The target was the TIR-like domain-containing protein ThsB of the bacterial Thoeris system.

Target sequence: MNYRNGNYSAFYVSEPFDEYSLGARQAHDFCYYSLLGAWKKKDSNFPFIDSHNKTYSVRDGSDWEGTLKPRLHKRLMNSKNIILFLSSITKESRALREELQYGIGVLRLPVIVVYPELENTNIVDSSRRDFSSSVKRLWDNLPIFKKMMNAVPTIHVPFKKDLIARALSDEEFTVQSESRPGAYFYSI

Starting minibinder: MSEEEMTPTQLAQVLFETIRRSRASRADKREAARLWVQYKLAYDDGSPDLADAQRAFLDALNRLRRA

Here is the predicted structure of the unmutated complex.
Amino acid sequence: MNYRNGNYSAFYVSEPFDEYSLGARQAHDFCYYSLLGAWKKKDSNFPFIDSHNKTYSVRDGSDWEGTLKPRLHKRLMNSKNIILFLSSITKESRALREELQYGIGVLRLPVIVVYPELENTNIVDSSRRDFSSSVKRLWDNLPIFKKMMNAVPTIHVPFKKDLIARALSDEEFTVQSESRPGAYFYSI
Amino acid sequence: MSEEEMTPTQLAQVLFETIRRSRASRADKREAARLWVQYKLAYDDGSPDLADAQRAFLDALNRLRRA
Repeated sequence: MNYRNGNYSAFYVSEPFDEYSLGARQAHDFCYYSLLGAWKKKDSNFPFIDSHNKTYSVRDGSDWEGTLKPRLHKRLMNSKNIILFLSSITKESRALREELQYGIGVLRLPVIVVYPELENTNIVDSSRRDFSSSVKRLWDNLPIFKKMMNAVPTIHVPFKKDLIARALSDEEFTVQSESRPGAYFYSI
Repeated sequence: MSEEEMTPTQLAQVLFETIRRSRASRADKREAARLWVQYKLAYDDGSPDLADAQRAFLDALNRLRRA
């Protein structure tokens, strides 16, 4: 295994798909992942270094214990942080649950949480001192993350290129960081 | 608010709900998602292609509704 430079981010395509739901969930996940790739293609200075070769579910014909789980772990071990898309369609899958349990619980990887359905003004409440009710409701949709998120630094951003680039370049959200665990947002 | 007045961010959930309800093929659903990415990209960059990207996406969204 080659740990290149520690700049990798582990990326979730969060949902396993069955054949009958494939179009909706797979299309949604590929939209978000595809936009990260498009930004990198148009701007080589965009600081995304993808640790993930494919966005397939655990249903891709491979054995979970012998193949898929070890691949997940190796990818996380080579990563400095996790990018998590959290939306109204995000649901726990076996892969997502394992990635959070190992990535946060064992490896202590910080998390960049991206909210593709929220504008920048919807991340914080009107006081600008706490997260909005919209964000808090989305945390309830992913209980494993909600339970574990305070174990590491997490930075919460809308799906905007400049804010994601800021988070990816922010050394406080890498595994080498001395940052205090907890949930953070940018004042903008 | 009409969909022409909505941002691509505001339309993300509309797209996902439309995909979930649509009887269109997986290929048509992926095309609508691809067009949303192009629209979002043009919107964020302030591209001169923004109007065309928006029209293409909204047309694809409506095609999913008609299936």

All structures and binding outcomes described here are computational predictions, and none has been measured.

## Mutant 1: Gln13→Phe, Glu17→Asp

Both mutations lay in the first helix of the starting binder, the initial reference. Gln13 only grazed the target's Ser88 and Glu117, and Glu17 had no consistent target contact.

The predicted effect was strongly positive, and this mutant became the reference. Phe13 settled against the target's His28, Ser87, Ile89 and Glu117, while Asp17 stayed uninvolved. The binder's Thr9 also gained a hydrogen bond to target Glu119, and its Lys40 reached target Phe159. The ring probably filled space that glutamine had left open, although neither mutation was tested alone.

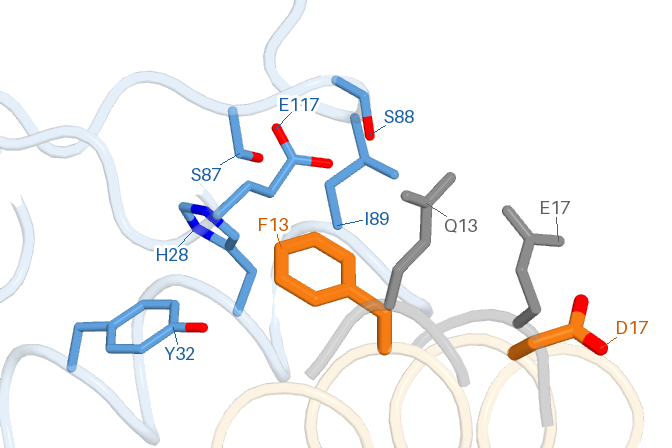
Gln13→Phe and Glu17→Asp, with old side chains in gray, new ones in orange, and target residues including His28, Ile89 and Glu117 in blue. Here and below, any dashes link polar atoms that lie close in one sampled model; some don't hold up in repeat predictions, and the text doesn't count them.

## Mutant 2: Phe13→Trp

The binder's Phe13, resting on target His28, Ser87, Ile89 and Glu117, was enlarged to tryptophan.

This had a strongly negative predicted effect, so phenylalanine stayed. Of those partners Trp13 kept only Ile89, and the contacts just gained by binder Thr9 and Lys40 disappeared. The double ring was probably too bulky for the site.

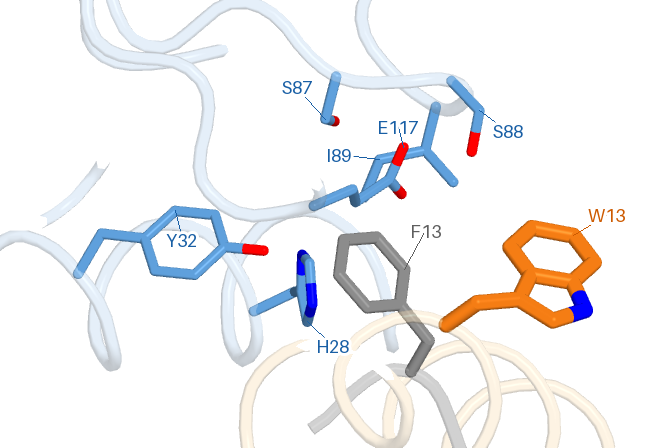
Phe13→Trp with target His28, Ser87, Ile89 and Glu117.

## Mutant 3: Leu41→Val

In the binder's second helix, valine replaced Leu41, which lay against target Leu35 and Ala38.

The predicted effect was positive, making this the new reference. Val41 touched target Lys42 instead. A shorter hydrophobic side chain may fit more comfortably here, but the exchange of contacts does not clearly explain the gain.

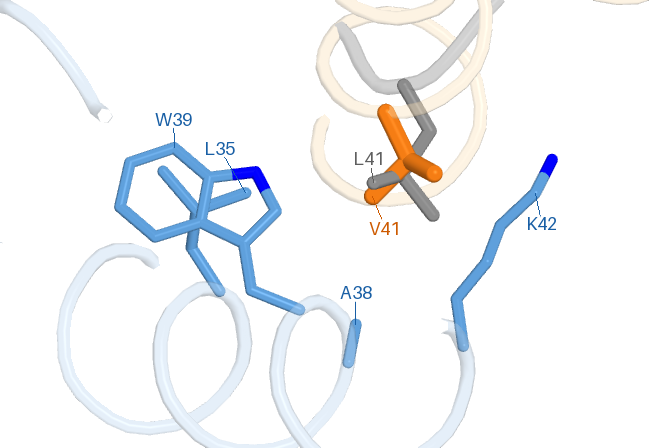
Leu41→Val with target Leu35, Ala38, Trp39 and Lys42.

## Mutant 4: Arg30→Ile

Arg30, in the binder's second helix, leaned on target Phe30 and was changed to isoleucine.

The mutant was dropped for a strongly negative predicted effect. Ile30 merely brushed target Glu19 and Tyr20. Farther away, binder Thr9 lost its hydrogen bond, and binder Phe13 left target His28 and Ser87. The short, branched side chain apparently could not reach the target's ring.

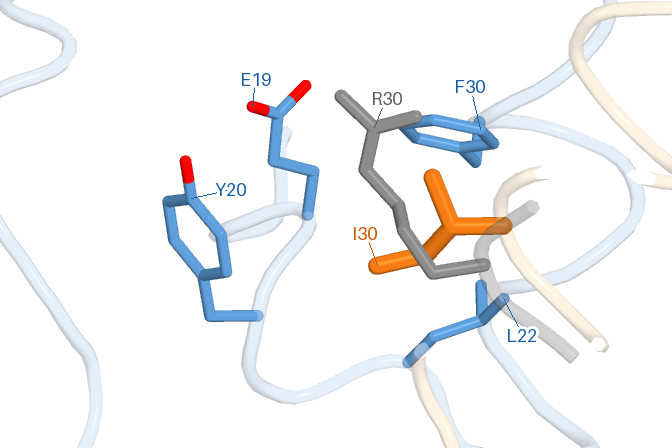
Arg30→Ile with target Glu19, Tyr20, Leu22 and Phe30.

## Mutant 5: Ile19→Met, Lys29→Arg, Trp36→Ala

The binder's Ile19, in the first helix, touched target Gly23 and Ala27. In its second helix, Lys29 grazed target Leu22, and Trp36 covered target Cys31, Tyr32 and Leu35.

Together the mutations had a strongly negative predicted effect and were discarded. The binder could no longer be placed reliably on the target. Losing tryptophan's broad hydrophobic surface is a plausible cause, but the other mutations may have contributed.

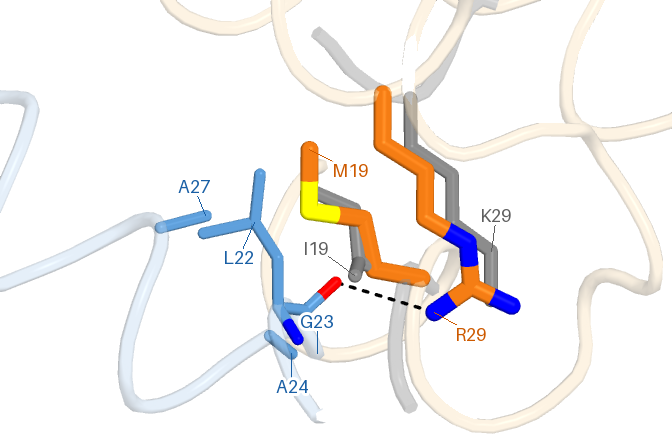
Ile19→Met and Lys29→Arg with target Leu22, Gly23, Ala24 and Ala27.

## Mutant 6: Phe13→Leu, Leu15→Ile

In the reference's first helix, Phe13 contacted target His28, Ser87, Pro116 and Glu117, while Leu15 just reached target Cys31.

The predicted effect was strongly negative, and the reference stood. No dependable model of the complex emerged. Leucine may be a poor substitute for a flat ring, though its effect cannot be separated from that of Ile15.

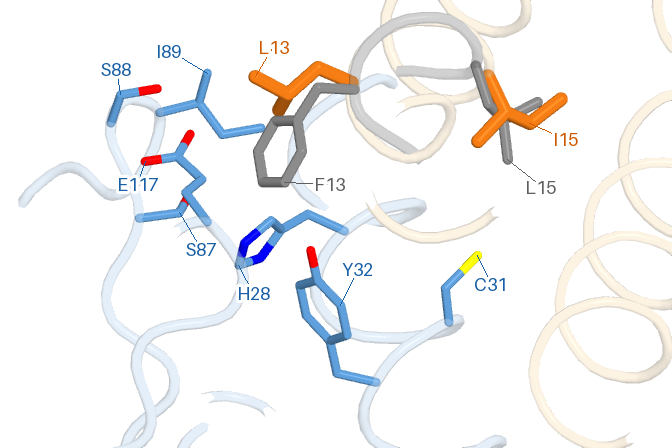
Phe13→Leu and Leu15→Ile with target His28, Cys31, Ser87 and Glu117.

## Mutant 7: Arg26→Glu, Arg30→Asn

Two arginines in the binder's second helix were replaced. Arg26 had lain along target Tyr20 and Ser21, and Arg30 along target Phe30.

A strongly negative predicted effect ruled out the pair. Glu26 found no lasting partner, Asn30 scarcely reached target Phe30, and binder Phe13 lost target His28. Shorter side chains probably cost packing, and the target's acidic Asp18 and Glu19 may have repelled the glutamate.

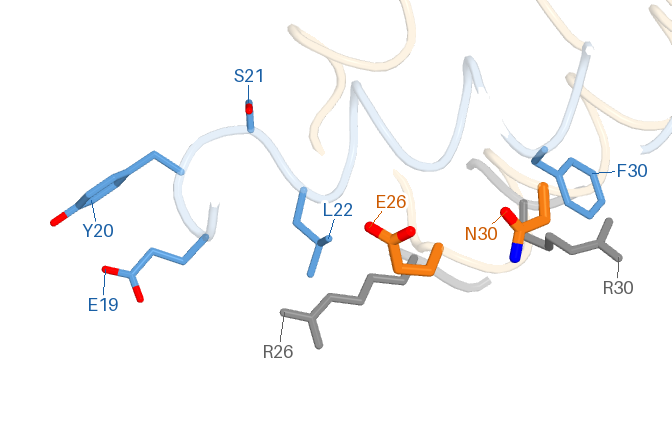
Arg26→Glu and Arg30→Asn with target Glu19, Tyr20, Ser21 and Phe30.

## Mutant 8: Asp44→Met

Methionine replaced Asp44 in the binder's second helix, removing a negative charge close to that of target Glu119.

The predicted effect was strongly negative, so aspartate was retained. Met44 made only glancing contact with target Trp39 and Lys161, and binder Asp45 stopped resting against target Lys42. Relieving an apparent repulsion did not help, perhaps because aspartate also complemented the nearby target lysines.

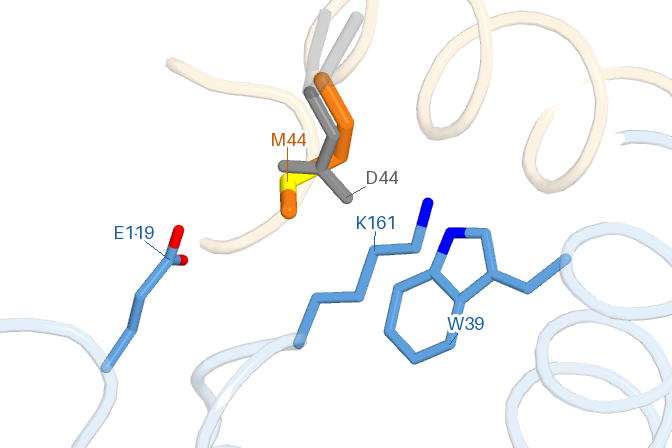
Asp44→Met with target Trp39, Glu119 and Lys161.

## Mutant 9: Arg26→Lys, Lys40→Met, Asp44→Arg

Binder Arg26 touched target Tyr20 and Ser21. Farther along the same helix, Lys40 lay against target Leu35 and Phe159 and formed a salt bridge with target Glu119, near binder Asp44.

This combination was set aside, its predicted effect strongly negative. Its position on the target was too uncertain to assign contacts. Methionine cannot form the salt bridge, and Arg44 may have repelled target Lys161, but neither explanation was isolated.

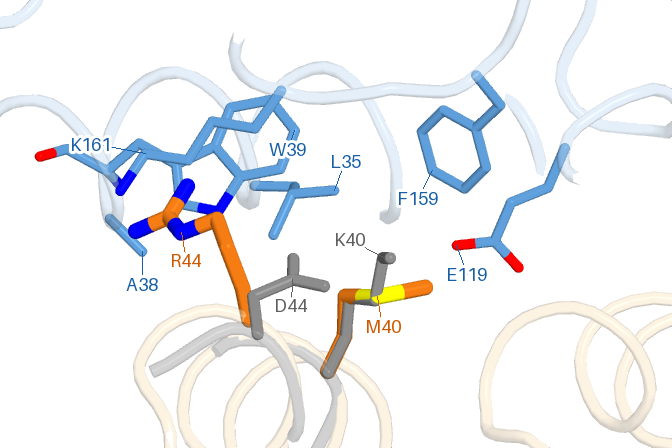
Asp44→Arg and Lys40→Met, overlaid on the reference's pose, with target Leu35, Glu119, Phe159 and Lys161.

## Mutant 10: Phe16→Leu, Asp45→Leu

Phe16, in the binder's first helix, nestled among target Ala27, His28, Cys31, Tyr32 and Ile89. Asp45, in its second, formed salt bridges with target Lys42 and Lys161.

The two leucines had a strongly negative predicted effect and were not kept. No trustworthy bound arrangement was found. Reduced aromatic packing, the missing charge or both could be responsible.

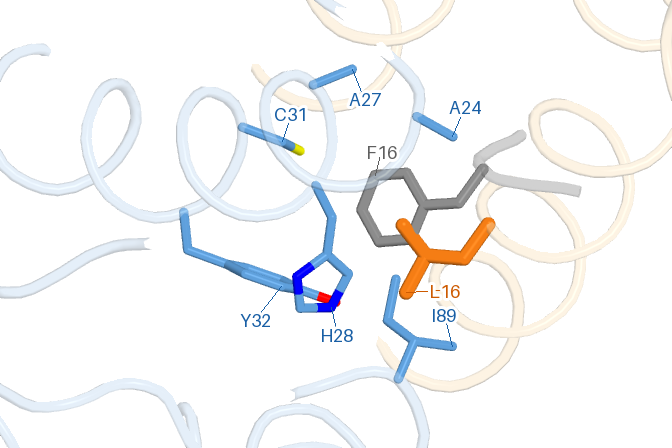
Phe16→Leu with target Ala27, His28, Cys31, Tyr32 and Ile89.

## Mutant 11: Arg30→Leu, Trp36→Ile, Val37→Met

These binder residues all faced one target helix: Arg30 met its Phe30, Trp36 its Cys31, Tyr32 and Leu35, and Val37 its Cys31, Ser34 and Leu35.

The predicted effect was strongly negative, leaving the reference unchanged. Leu30 touched target Leu22 and Phe30, and Met37 took over tryptophan's partners, but Ile36 only skimmed target Cys31. Binder Asp45 also lost its packing against target Lys42. Methionine probably could not make up for the missing ring.

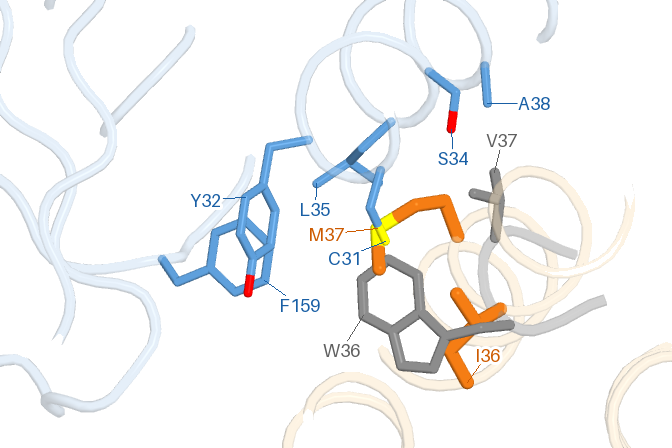
Val37→Met and Trp36→Ile with target Cys31, Tyr32, Ser34 and Leu35.

## Mutant 12: Arg20→Gly, Arg30→Tyr, Arg34→Thr

In the binder's first helix, Arg20 contacted target Ala24. In its second, Arg30 rested on target Phe30, which Arg34 touched lightly.

With a positive predicted effect, this mutant became the reference. Tyr30 lay against both Leu22 and Phe30 of the target, while Gly20 and Thr34 had only marginal contact with target Ala24 and Phe30, respectively. Tyrosine plausibly suited this hydrophobic patch, although the other mutations or the lower positive charge could also explain the gain.

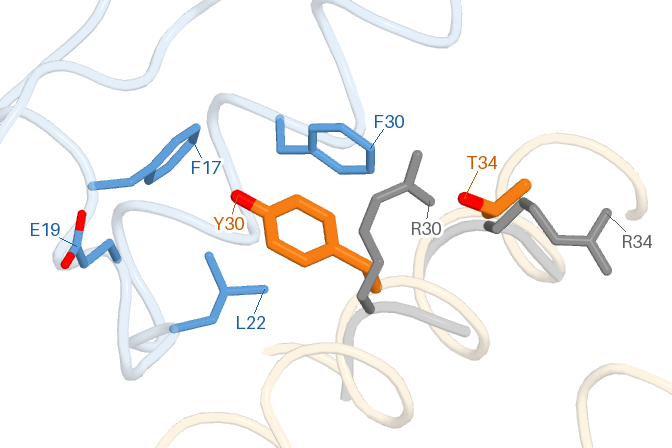
Arg30→Tyr and Arg34→Thr with target Phe17, Glu19, Leu22 and Phe30.

## Mutant 13: Ile19→Phe, Tyr30→Phe, Asp44→Trp

In the reference, Ile19 touched target Leu22 and Ala27, Tyr30 touched target Leu22 and Phe30, and Asp44 grazed target Trp39.

The predicted effect was strongly negative, and none of the mutations was carried forward. Phe19 kept only target Ala27, the binder's Phe30 retained tyrosine's partners, and Trp44 met target Lys161. The binder shifted, separating its Thr9 from target Phe159 and its Phe13 from target His28 and Ser87. Added bulk at position 19 or 44 may have displaced it.

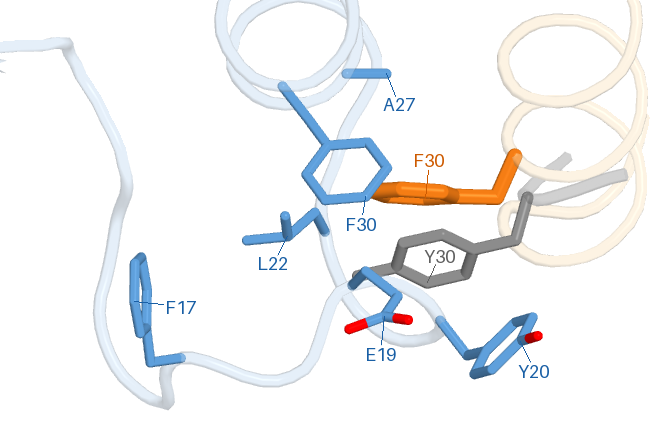
Tyr30→Phe with target Phe17, Glu19, Leu22 and Phe30.

## Mutant 14: Lys29→Phe

Phenylalanine replaced binder Lys29, which lay against target Leu22 and hydrogen-bonded to its backbone.

Lysine stayed, because the predicted effect was strongly negative. Phe29 still touched target Leu22, but its ring could not supply the hydrogen bond. Binder Ile19 also lost target Leu22 and Ala27, and binder Arg26 lost its packing against target Glu19. The lysine probably helped anchor this target loop.

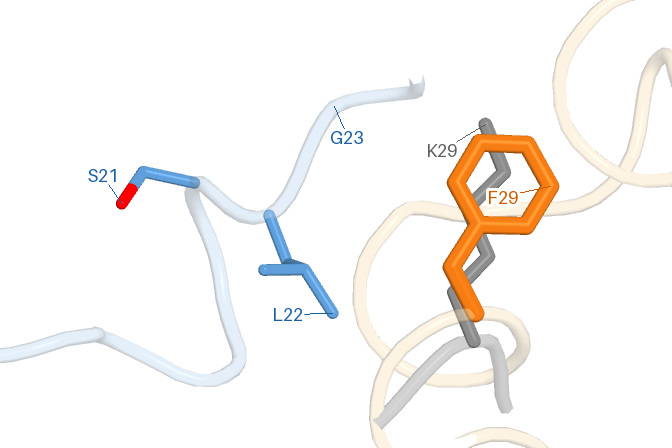
Lys29→Phe with target Ser21, Leu22 and Gly23.

## Mutant 15: Phe13→Met, Val37→Leu

Binder Phe13 sat among target His28, Ser87, Ile89, Pro116 and Glu117, and binder Val37 against target Cys31, Ser34 and Leu35.

The pair had a strongly negative predicted effect and was dropped. The modelled complex was too uncertain to interpret. A preference for phenylalanine's shape at position 13 would fit the tryptophan and leucine results too, but crowding by Leu37 remains possible.

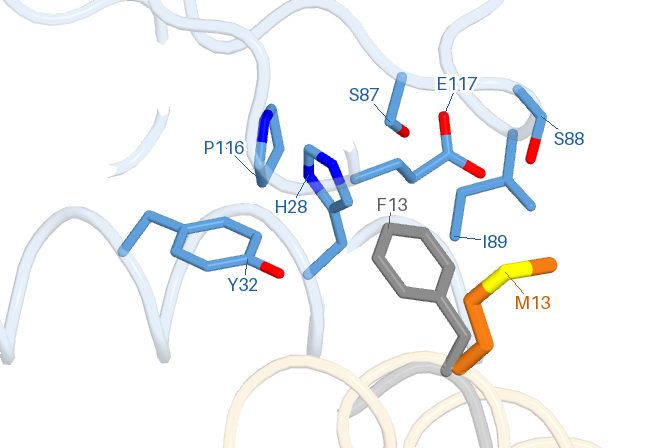
Phe13→Met, overlaid on the reference's pose, with target His28, Ser87, Ile89, Pro116 and Glu117.

## Mutant 16: Phe16→Ala

Binder Phe16, which spanned target Ala24, Ala27, His28, Cys31, Tyr32 and Ile89, was changed to alanine.

The predicted effect was strongly negative, and the reference held. Ala16 kept only target Ala24 and His28. The binder's Ile19 and Tyr30 picked up target Gly23 and Glu19, respectively, while its Arg26 and Val37 lost packing against target Glu19 and Cys31. This single mutation suggests that the ring was central to the interface.

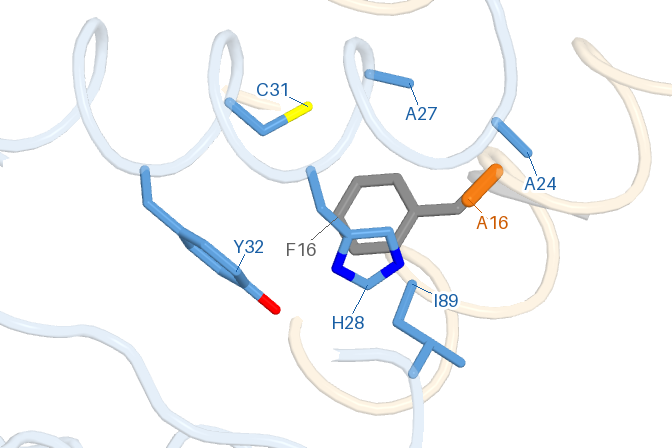
Phe16→Ala with target Ala24, Ala27, His28, Cys31, Tyr32 and Ile89.

## What the predictions favor

The best design was mutant 12, carrying Gln13→Phe, Glu17→Asp, Arg20→Gly, Arg30→Tyr, Arg34→Thr and Leu41→Val. Their combined predicted effect relative to the start was strongly positive, and the interface was modelled with confidence.

Final sequence: MSEEEMTPTQLAFVLFDTIGRSRASRADKYEAATLWVQYKVAYDDGSPDLADAQRAFLDALNRLRRA

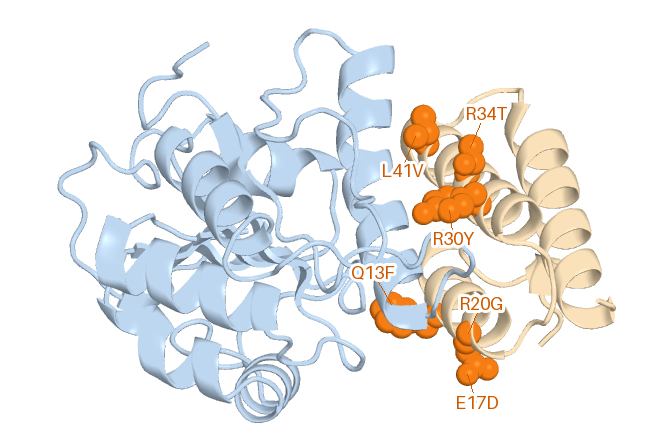
The final complex, with the target in pale blue, the binder in pale orange and side chains that differ from the start as orange spheres.

The predictions favor a binder with an aromatic center: Phe13 and Phe16 around target His28 and Ile89, and probably Trp36 with a compact Val37 over target Cys31 and Leu35. Valine is preferred to leucine at binder position 41. Tyr30 appears to suit target Leu22 and Phe30, though it was never tested alone.

Polar binder residues surround this center in the model. Thr9 hydrogen-bonds to target Glu119, the long, basic Arg26 and Lys29 reach the backbone of target Asp18, Glu19 and Leu22, and Lys40 lies along target Leu35 and Phe159. The acidic Asp45 pairs with target Lys42 and Lys161.

The clearest things to avoid in the binder come from single mutations: tryptophan at 13, alanine at 16, phenylalanine at 29, isoleucine at 30 and methionine at 44. The predictions favor hydrophobic side chains where their shape fits, and caution against assuming that they can replace the charged residues around the edge.